A tryptophan set on a strand, with two loop prolines sharing the same surface, distinguished this site on 7-carboxy-7-deazaguanine synthase from Chlorobaculum tepidum. A 78-residue minibinder met it with two helices.

Target sequence: MSTEAPLNISEIFYSIQGESSFAGWPCAFVRLAGCGHGCRYCDTTYAEEPGTAMTIDEIMHRVLAFDAPCVEVTGGEPLLQSGTFGLLSALCDRHPVVLLETGGFLPVDRVDPRVHAIIDIKAPSSGVMEHNCAANFTLALNEPERFEFKIVVASEADYLWAKSYIAGHGILGKCSIIFGPVFGQLEPRLLAEWMLRDRLPVRMQLQLHKYIWNPDARGV

Starting binder: MSEGFREASSAFLKENRGNLKAIREFRKAQMRLWATGSASGFFEELRGASAEVREGFLAALSENADPEEFERLLKLLR

The predicted pose of the binder on its target:
């Protein structure tokens, strides 16, 4: 008998990982429905639409059919669903690379340690900066190989804030950090120039899927 | 990849749930396999891993692959 409540799923698909240390690799994606944070620059606002209830077994059957090297759980906000923790562990039992992308507002301490978590840090222009969960930084400092932090910036004000924020929380130089420009709002050249000017020891990354596919495409 | 190889990989990942060093070493071999399409690349990476990882995967392989498959894959470790 199943002991797992169904998860609310927006989509399951196979594509190219557009971000993180695994950018460019074929990847299976499980996008959970529901977010609730209302970030101004959310790329996946359609994940607020009602999803489809799927058990972990049903999800696993769909994912395993892709025979992918990497699997990512994302959303909306996947950590809003309590079943996500069990899904991540089930995926880790079958895949050497399991990624979690989370908005950074919820604690990640219950996430299976085999998961590579990509945690957003929301800049002021997102409108939701005050929700960033600082408890995650303590965990990441203790186990830096489990985590990456992603900061998408819309302006120089966001960039300067982000620089100060990551230094102030002690993760600069200690954890993997990626800065990226808000697609269509900040010219990548400007972000690159600022990072080089400041000799900032973080990575710059563009979202590959925005350049490979139509920026409005779903399932990518 | 054979079904026996995939079952051995899953068994290894489950058995080593609490051993992140082992998981990371195994991950490198799996990504090498994916990147090259070559079982020999996987076993080359595994040869450089700790004895714990090599022996743990070989045990999983002996339990999940049939004897002919096991012997074939074992030759690649050399």
């Amino acid at each position: 008998m199943s002991t797992e409540a169904p998860l609310n799923i927006s989509e399951i698909f196979y594509s190219i990982q557009g971000e993180s240390s695994f950018a460019g690799w074929p990847c299976a994606f499980v996008r959970l429905a529901g977010c609730g944070h209302g970030c101004r620059y959310c790329d996946t606002t359609y994940a607020e639409e009602p999803g489809t209830a799927m058990t972990i077994d049903e999800i696993m059957h769909r994912v395993l059919a892709f025979d992918a090297p990497c699997v990512e759980v994302t959303g909306g906000e996947p950590l809003l669903q309590s079943g996500t923790f069990g899904l991540l562990s089930a995926l880790c039992d079958r895949h050497p690379v399991v990624l979690l992308e989370t908005g950074g507002f919820l604690p990640v301490d219950r996430v299976d340690p085999r998961v590579h978590a990509i945690i957003d840090i929301k800049a002021p222009s997102s409108g939701v900066m005050e929700h960033n969960c600082a408890a995650n930084f303590t965990l990441a400092l203790n186990e830096p190989e489990r985590f990456e932090f992603k900061i998408v910036v819309a302006s120089e004000a966001d960039y300067l804030w982000a620089k100060s924020y990551i230094a102030g929380h002690g993760i600069l130089g200690k954890c993997s950090i990626i800065f990226g420009p808000v697609f269509g709002q900040l010219e990548p050249r400007l972000l690159a120039e600022w990072m080089l000017r400041d000799r900032l020891p973080v990575r710059m990354q563009l979202q590959l899927h925005k350049y490979i596919w139509n920026p409005d495409a779903r399932g990518v | 990849m054979s079904e026996g190889f995939r079952e051995a990989s899953s068994a290894f990942l489950k058995e080593n749930r609490g051993n992140l060093k082992a998981i990371r070493e195994f991950r490198k071999a799996q990504m090498r396999l994916w990147a090259t399409g070559s079982a020999s690349g996987f076993f080359e990476e595994l040869r450089g891993a700790s004895a714990e990882v090599r022996e743990g995967f070989l045990a999983a392989l002996s339990e999940n692959a049939d004897p002919e498959e096991f012997e074939r894959l074992l030759k690649l470790l050399r």

All structures and outcomes here were computed rather than measured, and real binding may differ. Each variant was made from the best design so far, called the baseline, and every edit was to the binder.

## Variant 1: L13→S, K14→H, R17→W

Binder L13 lay against target D93, H95 and P96, while binder K14 touched D93 and binder R17 formed a salt bridge with it. When it came to these three edits, predicted binding got far worse. No reliable bound arrangement emerged, and no single edit could be blamed.

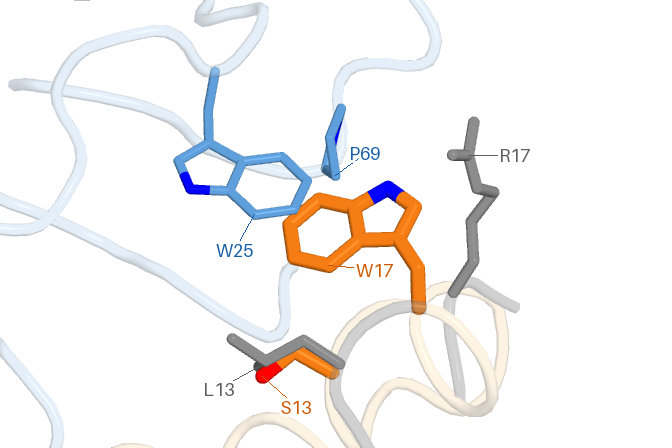
R17→W and L13→S are shown near target W25 and P69, with the old binder laid onto the new pose, old side chains gray, new ones orange and target residues blue. The close-ups each come from a single predicted structure, whose polar contacts are dashed; the text counts only contacts that most of the models share.

## Variant 2: L13→D

Besides its side-chain contacts, binder L13 hydrogen-bonded through its backbone to target R114. L13→D was predicted to render the binder far less potent than the baseline. The binder could not be placed with confidence, plausibly because aspartate removed nonpolar surface and brought negative charge beside target D93.

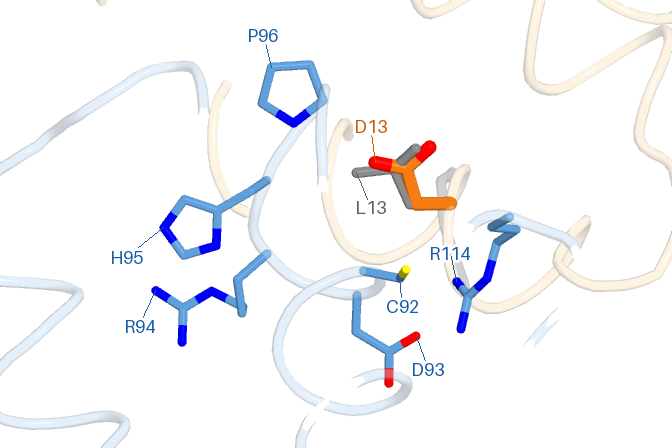
L13→D is shown with target D93, H95, P96 and R114.

## Variant 3: A35→F

Binder A35, in the second helix, touched target W25. Relative to the baseline, A35→F made the modelled interaction neither stronger nor weaker. The phenylalanine found no lasting partner, so its ring apparently added little, and the edit was dropped.

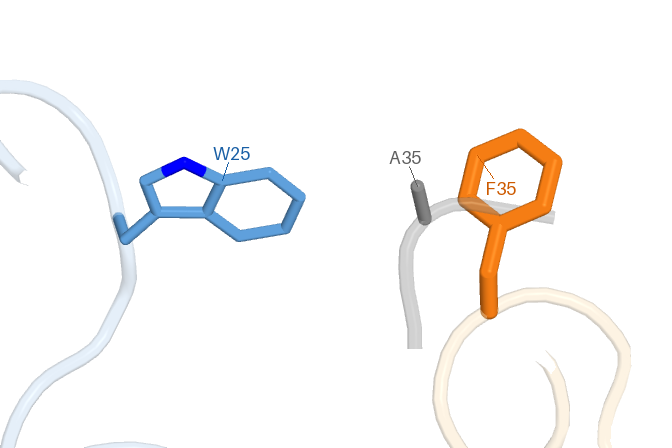
A35→F is shown beside target W25.

## Variant 4: S9→K, S10→H, L33→A

Binder S10, in the first helix, hydrogen-bonded to the backbone of target D93; binder S9 and L33 had no persistent target contacts. After these edits, the binder was expected to hold on more tightly, and all three entered the baseline. H10 rested against target R94, while K9 and A33 stayed unengaged. Binder L13 also reached R94, and binder R27 reached target F22. This comparison could not apportion the credit.

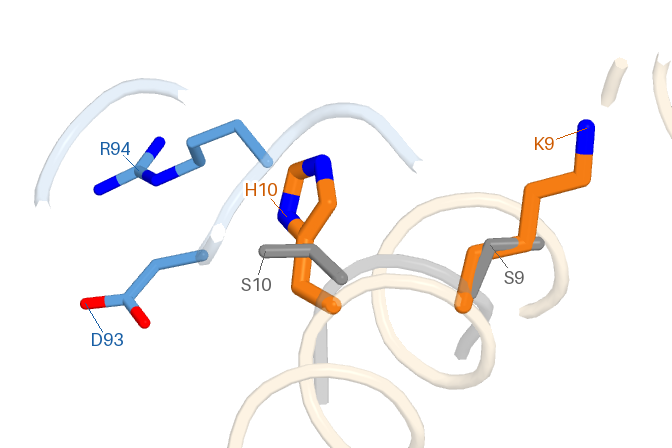
S10→H and S9→K are shown with target D93 and R94.

## Variant 5: M31→Y

Binder M31, in the second helix, nestled against target W25 and P69. For M31→Y, computed binding deteriorated sharply from the baseline. No dependable pose remained, suggesting that a rigid, polar-tipped ring fitted poorly where flexible methionine had sat.

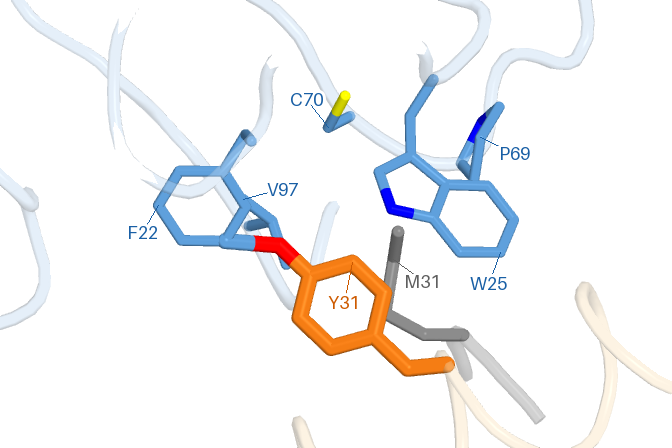
M31→Y is shown with target W25, P69 and V97.

## Variant 6: Q30→Y

Binder Q30, also in the second helix, touched only target P96. With Q30→Y, predicted binding got better, and the edit was kept. The tyrosine lay against target P69, H95, P96 and V97, and hydrogen-bonded to H95 and the backbone of target A68. Aromatic rings stack well on prolines, and that fit, joined to a hydrogen-bonding hydroxyl, probably explained the gain.

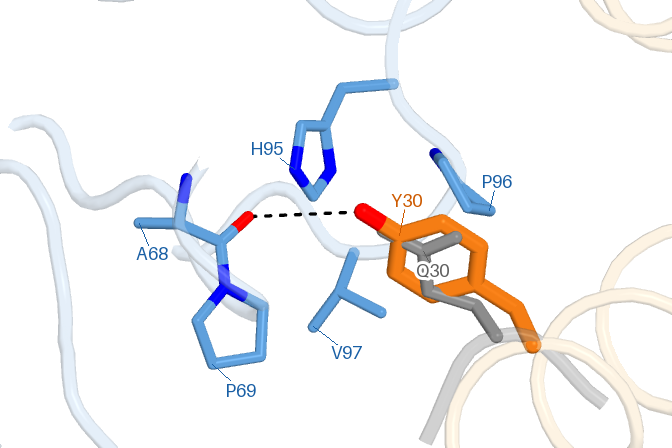
Q30→Y is shown with target A68, P69, H95, P96 and V97.

## Variant 7: M31→W

Binder M31 now contacted target W25 and V97. M31→W was predicted to leave the binder less potent than the baseline. Tryptophan additionally reached target F22, P69 and C70, but binder Y30 lost its contact with P69 and its hydrogen bond to target H95. The larger ring may have gained surface at its neighbour's expense.

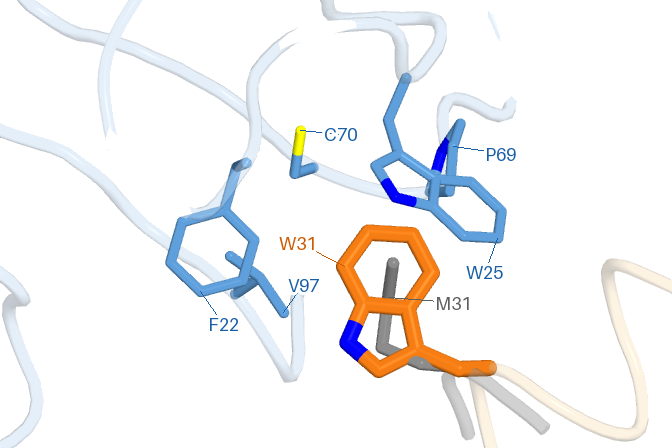
M31→W is shown with target F22, W25, P69, C70 and V97.

## Variant 8: H10→Q

Binder H10 leaned on target R94 and hydrogen-bonded to it. Relative to the baseline, H10→Q probably made the modelled interaction weaker. Glutamine preserved both kinds of contact, and changes elsewhere were mixed, leaving no clear explanation.

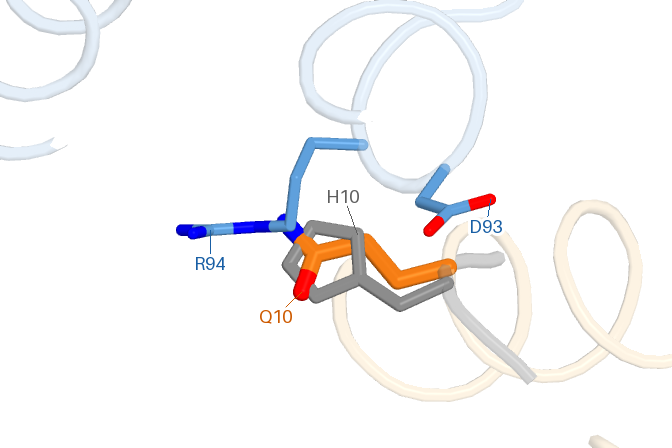
H10→Q is shown with target D93 and R94.

## Variant 9: L13→D

In this baseline, binder L13 lay along target D93, R94, H95 and P96. After L13→D, the binder was expected to hold on far more loosely. Again no trustworthy pose emerged, so the gains made elsewhere apparently could not offset a carboxylate in place of this leucine.

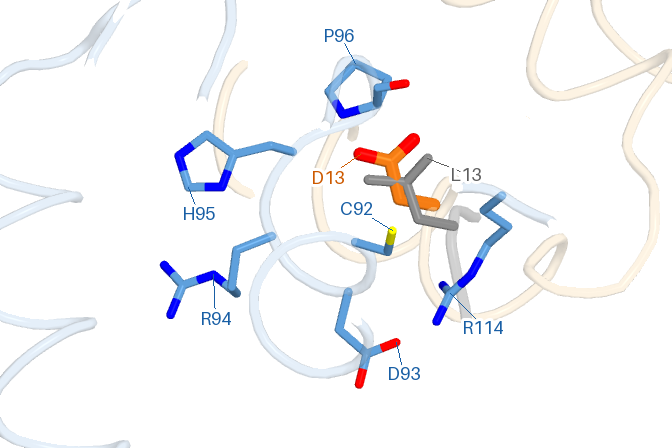
L13→D is shown with target C92 through P96 and R114.

## Variant 10: M31→I

Binder M31 still rested against target W25 and V97. For M31→I, computed binding probably deteriorated from the baseline. Isoleucine kept both partners and added target F22, but binder Y30 lost V97 and its hydrogen bond to target H95. Branching close to the backbone may have fitted less easily than methionine's pliable chain.

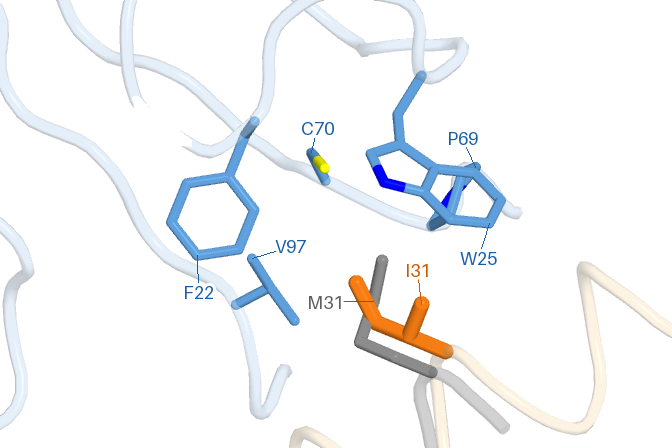
M31→I is shown with target F22, W25 and V97.

## Variant 11: R17→D

Binder R17, in the loop between the first two helices, formed a salt bridge with target D93 but lay against the like-charged target R114. When it came to R17→D, predicted binding stayed about where it was, and the baseline stood. Aspartate still touched R114 but lost the bridge. Relief of charge repulsion may have balanced that loss.

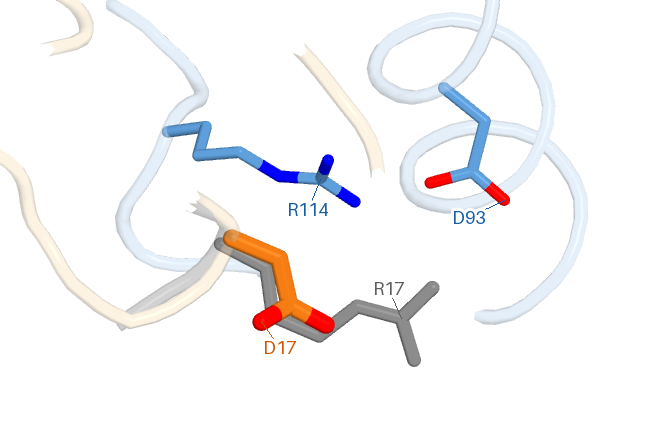
R17→D is shown with target D93 and R114.

## Variant 12: H10→Y, M31→V, A35→M

Binder H10 engaged target R94, binder M31 met target W25 and V97, and binder A35 only grazed W25. Together, the edits were predicted to render the binder less potent than the baseline. Y10 touched R94 without a hydrogen bond, V31 kept only W25, and M35 also settled against W25. Valine's shorter reach may have contributed, though its effect was not isolated.

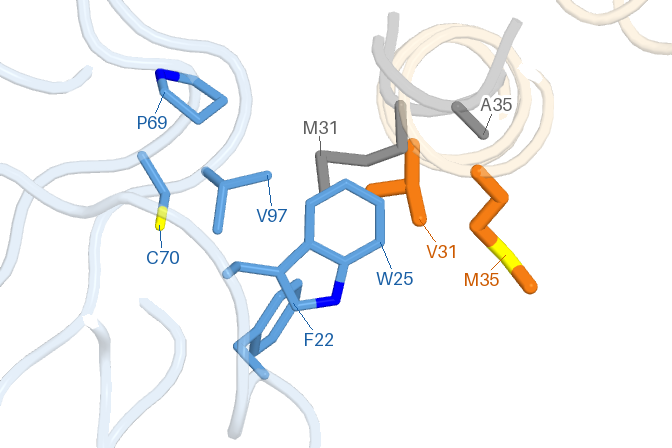
M31→V and A35→M are shown with target W25, P69 and V97.

## Variant 13: L20→R, R24→H, A35→M

In the binder's second helix, L20 contacted target P113, R114 and R146, R24 touched target E145, and A35 brushed target W25. These edits made the modelled interaction neither stronger nor weaker than the baseline's, and none was kept. H24 lost steady contact, while R20 formed a salt bridge with E145 and M35 met W25. One arginine may have stood in for the other.

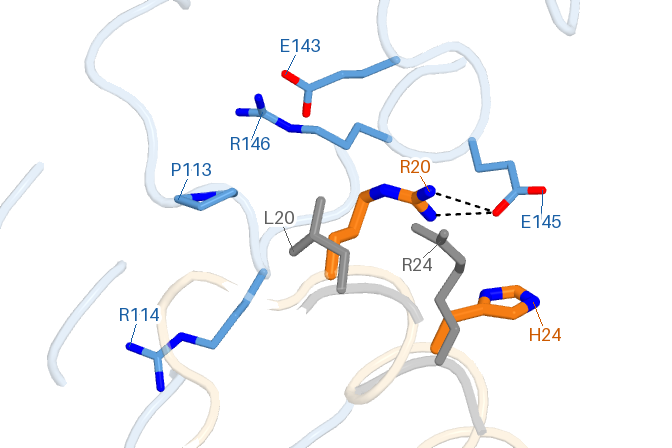
L20→R and R24→H are shown with target P113, R114, E145 and R146.

## Variant 14: H10→S

This edit restored the starting serine where binder H10 touched and hydrogen-bonded to target R94. After H10→S, the binder was expected to hold on slightly more tightly, and it became the baseline. Serine only skimmed target D93 and R94, so contacts did not explain the gain. The result hinted that variant 4 had owed more to S9→K or L33→A than to histidine.

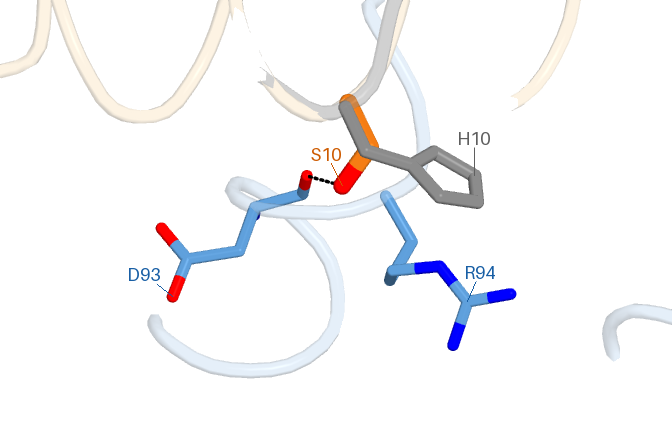
H10→S is shown with target D93 and R94.

## Variant 15: A39→L

Binder A39, in the third helix, had no regular contact with the target. For A39→L, computed binding improved over the baseline, and the edit was carried forward. Leucine made no regular contact either. It may have steadied the binder's own fold, but the interface offered no explanation.

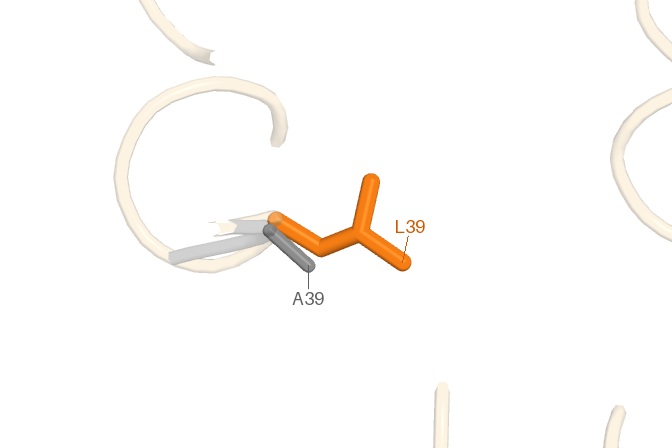
A39→L is shown with no target residue close enough to be drawn.

## Variant 16: S10→H

Binder S10 now hydrogen-bonded to target R94. With S10→H, predicted binding stayed about level with the baseline, and serine remained. Histidine lay against R94 and bonded to its backbone, but hydrogen bonds from binder L13 and Y30 to target R114 and H95, respectively, disappeared. The gains and losses may have cancelled.

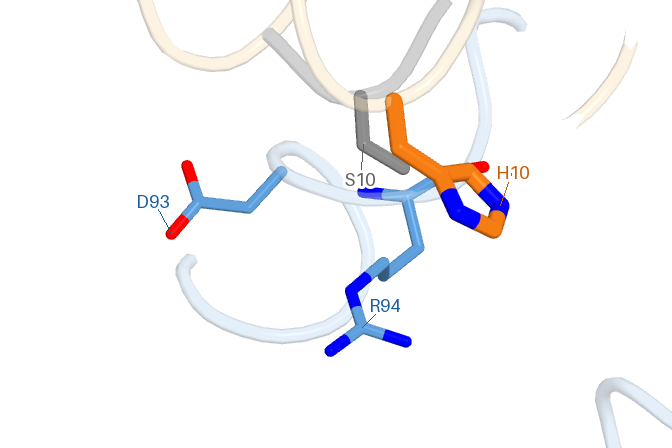
S10→H is shown with target D93 and R94.

## The resulting design

Variant 15 was the best overall, with far better predicted binding than the start and a confidently modelled interface. It carried S9→K, Q30→Y, L33→A and A39→L.

Final binder: MSEGFREAKSAFLKENRGNLKAIREFRKAYMRAWATGSLSGFFEELRGASAEVREGFLAALSENADPEEFERLLKLLR

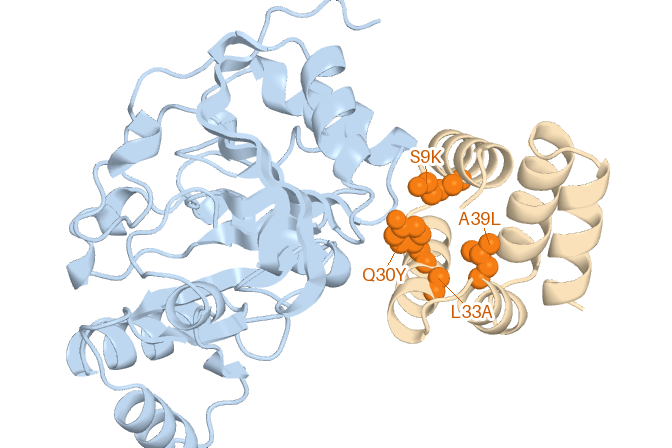
The whole final complex is shown with the target pale blue, the binder pale orange and side chains that differ from the start as orange spheres.

## What the target wanted

The predictions favored nonpolar and aromatic side chains gathered around target P96 and W25. Binder position 13 suited leucine, lying along the target's D93 to P96 stretch. Position 30 suited tyrosine, which spanned target P69 and P96 and hydrogen-bonded to target H95. Position 31 suited flexible, unbranched methionine against target W25 and V97. Binder R27, bonded to the backbone of target P96 and R114, and binder W34, against target W25 and P69, also carried the modelled interface, though neither was varied.

The predictions were more tolerant at the charged edge, around binder positions 17, 20 and 24. Serine sufficed at position 10, and added bulk at 35 showed no benefit. Away from the contacts, they favored leucine at 39. They disfavored aspartate at 13 and aromatic rings at 31, and probably branched side chains there too, even when the replacement touched more of the target.